The target is a DUF3558 domain-containing protein from Rhodococcus, or possibly one domain of it: MHMIRRSVVAAALVTIGLVGTACGDSTSETADPTAAPGPWDPCTISDEALIRASLDPASEGPGSLAQGQPGWKSCEWEGPDVAVIVSASSTTGPDHFRNFPGNTDFQDVTVAGREGFTYRQEADESGTFCWLTVPMDNGGVVDMQFDRSPFSKDTTPMCDWAVRVGEVLVAEVPR

The starting design is a 66-residue minibinder: MKYEEIREIFDEQKKILRQKIAEADAEYLSSGGRGDEEEMKKYEKEKYKLIKKVQNVNKSFQLALP

A model of the two together, with the target as the first chain:
Amino acid sequence: MHMIRRSVVAAALVTIGLVGTACGDSTSETADPTAAPGPWDPCTISDEALIRASLDPASEGPGSLAQGQPGWKSCEWEGPDVAVIVSASSTTGPDHFRNFPGNTDFQDVTVAGREGFTYRQEADESGTFCWLTVPMDNGGVVDMQFDRSPFSKDTTPMCDWAVRVGEVLVAEVPR
Amino acid sequence: MKYEEIREIFDEQKKILRQKIAEADAEYLSSGGRGDEEEMKKYEKEKYKLIKKVQNVNKSFQLALP
């Protein structure tokens, strides 16, 4: 019983295209990524980018902020002066963060050629955190949490670290 | 689940963590470790972890809301 596993049929599709003419045509934009619409996975950031951002790829962890949060994916890393948690959503937009009670000290920034903003939180009693949010074209965001590593003697303000590291990491984030 | 119910869950988590911070503070003070660099660093690292957990609860609450 060879079911009709005519999977082969699918191949025909390839016909694709063939063709230069097809190049400007329809099929081009119906691609692909929409087939599995979960949020982008920040753990796909390359080791090379992490090293350029002064983070240790061997410290990679699943990102404690988004565990158990539907619609979010998260990954985290540490470096000698800063620890970073990167969280991505395809459904929560930037206004959620701009309008969230207790988010303060908003600054508009450009990182890796993309418009975004940094902010602090009133609940940050240590004063050692800063966040960076960059909108994504899918209507969601990437939101990055930056914190000063323990025993760091670096005195750079954490929002300056957020921009510095963001210049490297946001270049890895899909538009 | 309602906003207030979600908030109360996260507030309880923070309360537990803040109690652990207070316990760490009390243990360090009672040990007389403030003059010992090794004990001070151990306490500061433990406290850093707990403070970060409190802040992470605040942020996770923000991510959990629509």

The binder lays its second helix across target strands bearing F129, W131 and D147. One end of the site is a target loop holding P150 and F151. At the other, the binder's tail meets target W72, H96 and F100. All structures and outcomes here are computational predictions, not laboratory measurements. Each mutant is built on, and compared with, the best design so far: the working design.

Q: What does L63I+L65V do at the binder's tail end?

A: The modelled interaction gets stronger. At the end of the second helix, I63 keeps leucine's packing on target L65 and W72 and adds Q69, but gives up F97 and a backbone hydrogen bond to W72. Binder V65 rests on target F100, as leucine did. These branched shapes may fit better, though neither swap can take the credit alone. Both are carried forward.

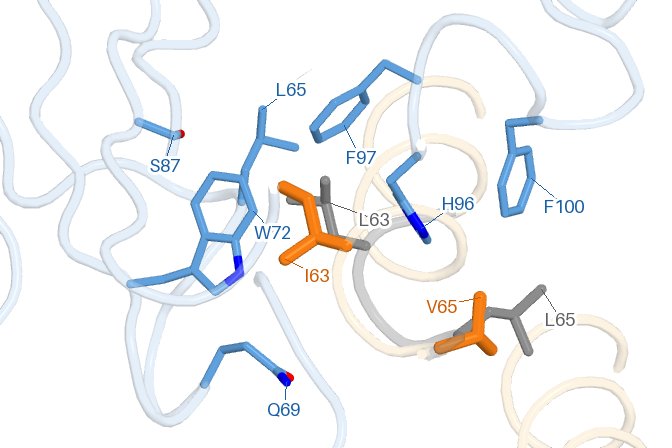
L63I+L65V near target L65, Q69, W72 and F100, with old side chains gray, new ones orange and target residues blue. Dashes in these pictures mark polar contacts in a single prediction; the text goes by what most predictions agree on, which may be fewer bonds.

Q: What about Q55I, in the second helix?

A: This strengthens the modelled interaction and joins the working design. Glutamine hydrogen-bonded to target Q121 and packed against D124, F129 and W131. Isoleucine keeps that packing and adds A123, while binder N58 takes over bonding to Q121. A compact, water-avoiding side chain probably suits this aromatic patch.

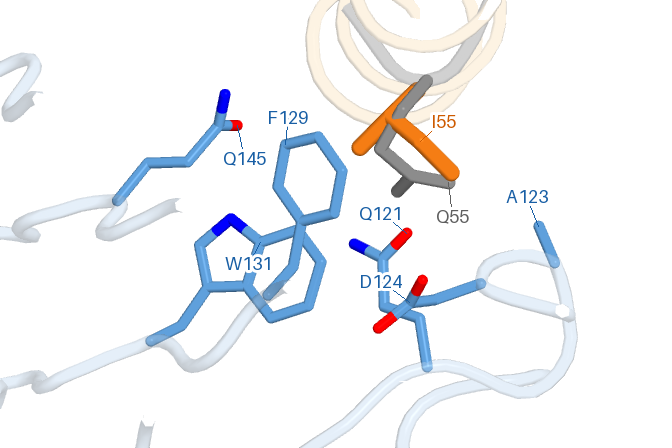
Q55I among target Q121, A123, D124, F129 and W131.

Q: How does Q62K+P66F fare?

A: The modelled interaction gets much weaker, and the binder docks differently. Q62 lay against target F100 and hydrogen-bonded to N103 and, through its backbone, H96, while P66 only grazed H96. Neither replacement finds a steady partner. Losing glutamine's network is a plausible cause, but so is the bulky new ring.

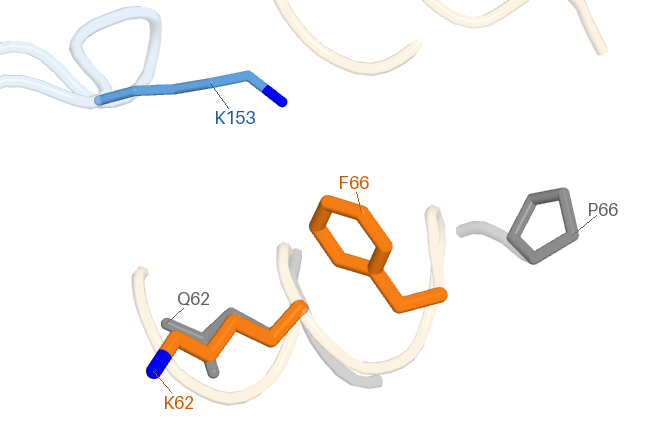
Q62K+P66F near target K153, with the old binder laid onto the new pose.

Q: What happens with Y48R+N56S?

A: The result is a weaker modelled interaction. Y48 hydrogen-bonded to target D147 and packed on it and P150, whereas arginine makes no lasting contact despite its complementary charge. Serine, probably too short, loses N56's hydrogen bonds to target S64 and Q145. Either loss could be responsible.

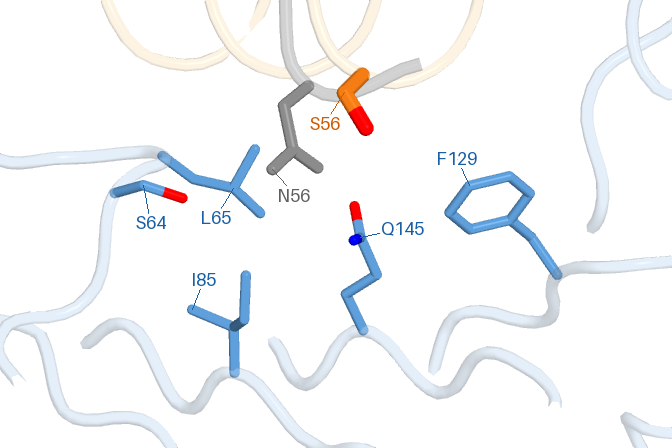
N56S beside target S64, L65, F129 and Q145.

Q: And Y48W+I63K?

A: The modelled interaction weakens sharply, with the binder in another pose. W48 meets target A123 instead of D147 and P150, and K63 abandons isoleucine's seat on target L65, Q69 and W72. Tryptophan lacks tyrosine's hydroxyl and lysine brings charge to a largely nonpolar spot, so both are suspects.

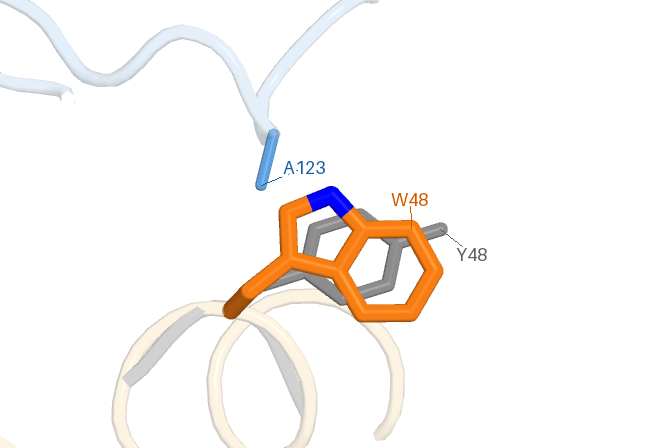
Y48W beside target A123, with the old binder laid onto the new pose.

Q: What follows when K59Q removes a charge?

A: The modelled interaction holds about level, so K59 stays. Glutamine preserves the packing on target L65 and W131 and the hydrogen bond to Y119. It trades the salt bridge with D143 for hydrogen bonds to D143 and Q121, suggesting that reach and polarity are enough here.

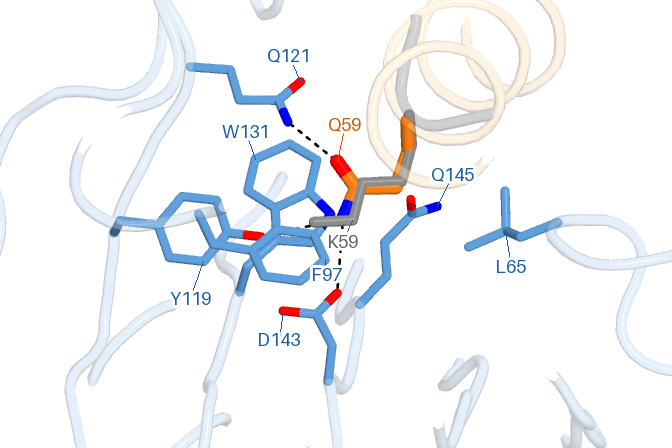
K59Q among target L65, Y119, Q121, W131 and D143.

Q: How does I51N+I55T compare?

A: There is little change in the modelled interaction, and neither swap is kept. N51 loses isoleucine's faint touch on target F129. T55 lets go of target A123 and D124 but still packs on F129 and W131, perhaps because threonine branches near the backbone as isoleucine does.

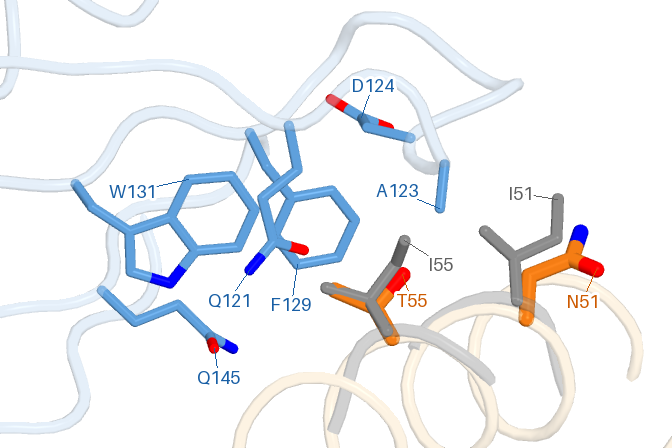
I51N+I55T near target A123, D124, F129 and W131.

Q: What comes of K41S+N56M?

A: The modelled interaction gets weaker. S41 no longer reaches target F151, where lysine packed. M56 lies against target L65 and F129 but cannot reproduce asparagine's bonds to S64 and Q145, and binder Y48 also slips off target D147. The two swaps' effects cannot be separated.

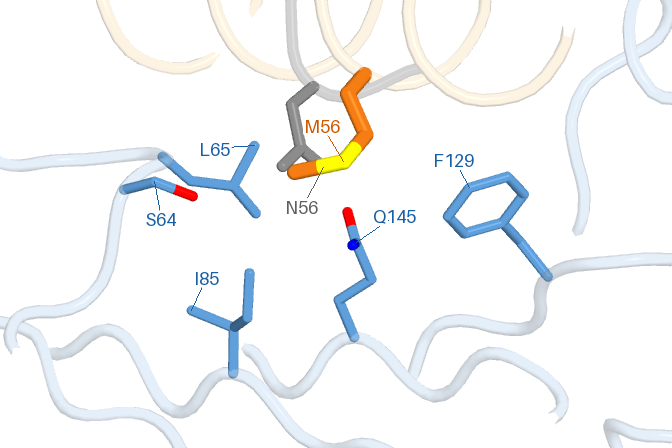
N56M beside target S64, L65, F129 and Q145.

Q: What is the effect of S60A+V65D?

A: A far weaker modelled interaction results. Position 60 only brushes the target as either serine or alanine. D65 packs on target H96 and F100, putting a carboxylate against the ring that valine covered, which may be costly. Binder K41 also leaves target F151, and a role for S60A cannot be excluded.

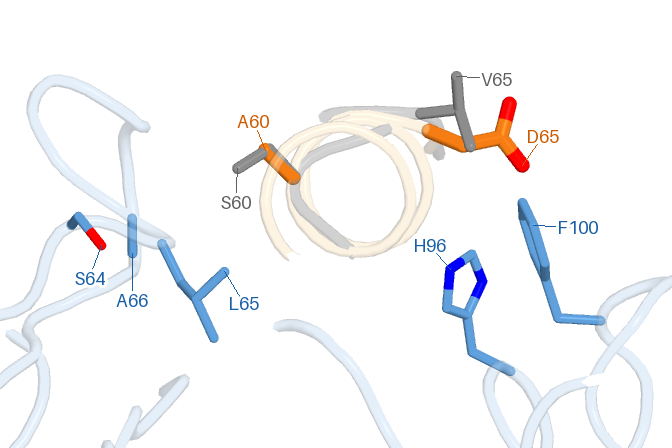
S60A+V65D near target S64, L65, H96 and F100.

Q: Where does K45L+K52R lead?

A: It leaves the modelled interaction about the same and is not adopted. L45 packs on target P150 and F151, where lysine only skimmed F151. R52 keeps the salt bridge to target D147 and adds one to E76, but loses lysine's packing on F129 and D147. Gains and losses may cancel.

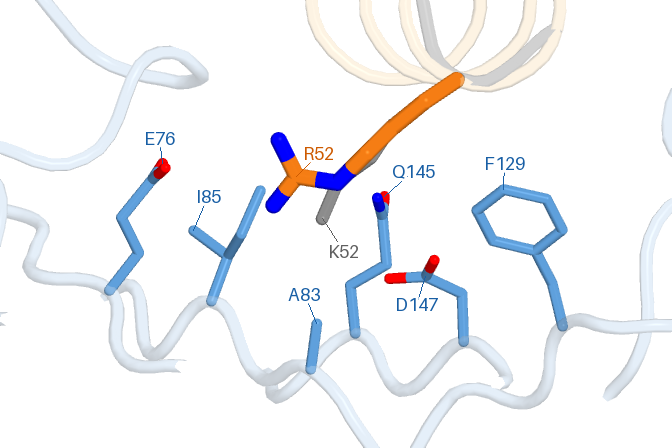
K52R near target E76, F129 and D147.

Q: What does N56K do by itself?

A: It weakens the modelled interaction. Lysine still bonds to target S64 and packs on L65, adding F129, but the bond to Q145 is gone. Binder Y48 also loses target D147, and K41 loses F151. Asparagine's short amide may help seat the whole helix, which would fit the serine and methionine mutants too.

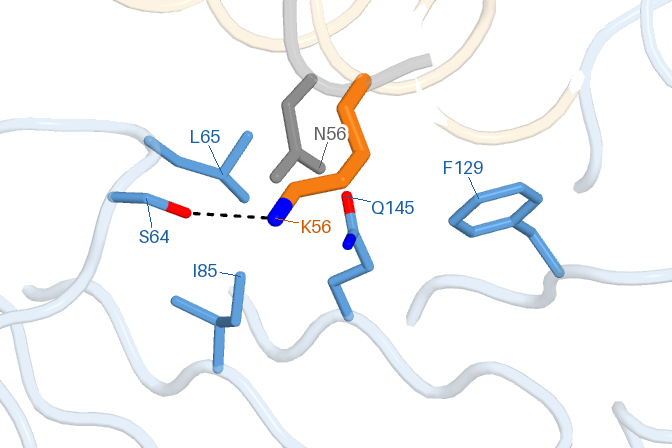
N56K beside target S64, L65, F129 and Q145.

Q: What about A24L, in the first helix?

A: The modelled interaction is essentially unchanged. Neither alanine nor leucine steadily touches the target, so the extra bulk has nothing there to grip. A24 stays.

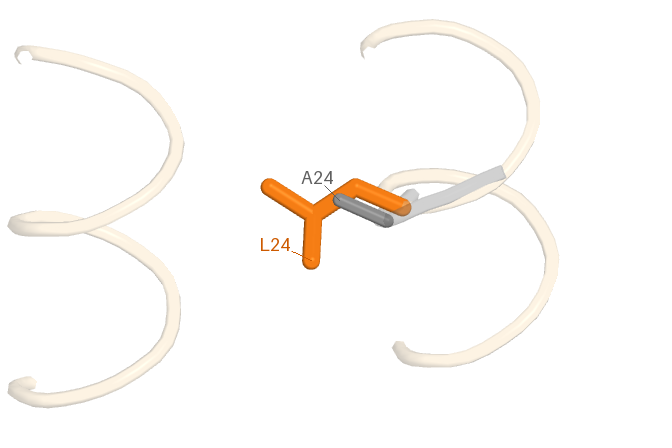
A24L, with no target residue close enough to be drawn.

Q: How does E44I play out?

A: The modelled interaction barely moves, and E44 remains. Glutamate already packs on target F151, and isoleucine adds P150. The contacts do not explain why this brings no gain.

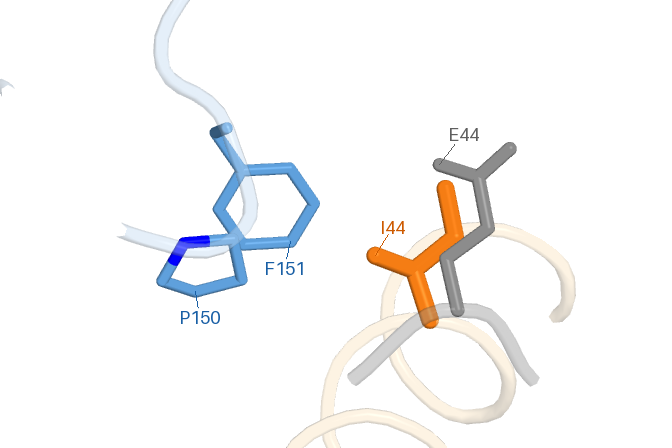
E44I beside target P150 and F151.

Q: What does P66A do at the binder's tip?

A: It makes no real difference to the modelled interaction and is left out. Alanine packs on target T92 and H96, where proline just grazed H96. The proline ring appears dispensable.

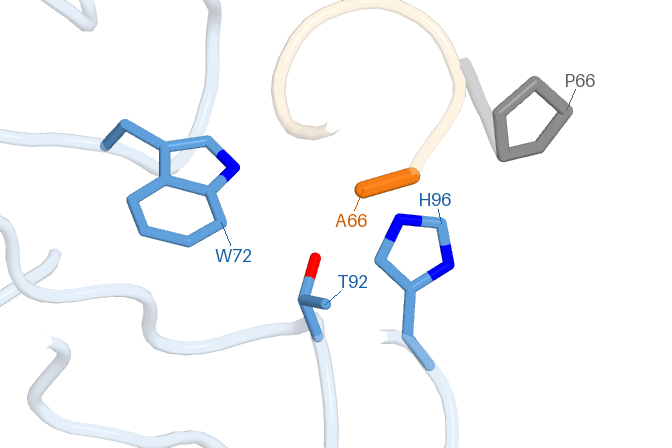
P66A near target W72, T92 and H96.

Q: And I51T?

A: The modelled interaction stays about where it was, so I51 is retained. Threonine drops the marginal contact with target F129, as asparagine did, suggesting that this position contributes little.

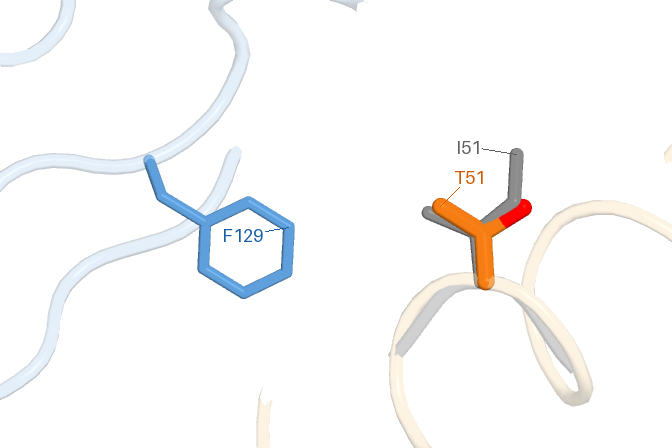
I51T beside target F129.

Q: What happens when K52A shortens a side chain?

A: The modelled interaction gets weaker. Alanine still packs on target F129 but loses the salt bridge and packing with D147. Binder Y48 comes off D147 too, and K41 off target F151. Since the arginine mutant held level, a long, positive side chain probably anchors this stretch.

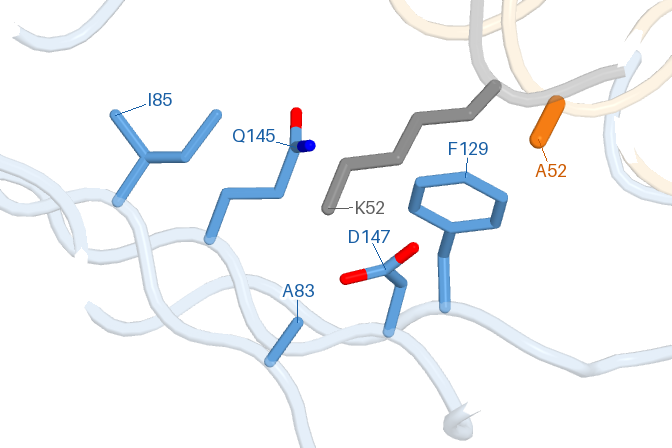
K52A near target F129, Q145 and D147.

The best design overall carries Q55I+L63I+L65V, and its modelled interaction is much stronger than the starting design's, with a confidently predicted interface: MKYEEIREIFDEQKKILRQKIAEADAEYLSSGGRGDEEEMKKYEKEKYKLIKKVINVNKSFQIAVP

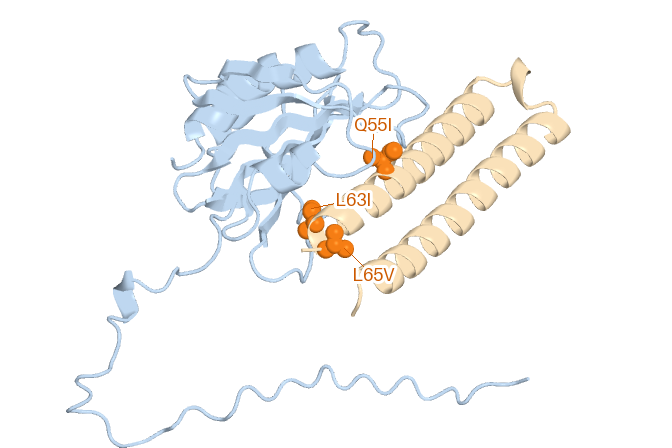
The final complex, with the target pale blue, the binder pale orange and side chains that differ from the start as orange spheres.

For this target, the predictions favor a helix that combines compact packing with well-placed polar groups. Binder position 55 suits a branched side chain against target F129 and W131: isoleucine, with threonine apparently tolerated. Position 56 favors asparagine, bonding to target S64 and Q145, and 52 a positive side chain that reaches D147. Position 59 accepts lysine or glutamine facing target Y119 and D143.

On the evidence of paired swaps only, the predictions also favor Y48 at target D147 and P150, Q62 at H96 and N103, and nonpolar residues at 63 and 65 against W72 and F100. They argue against replacing N56 or trimming K52 to alanine and, more tentatively, against adding charge at 62, 63 or 65. Extra nonpolar contact with the target's P150 and F151 loop brings no predicted gain.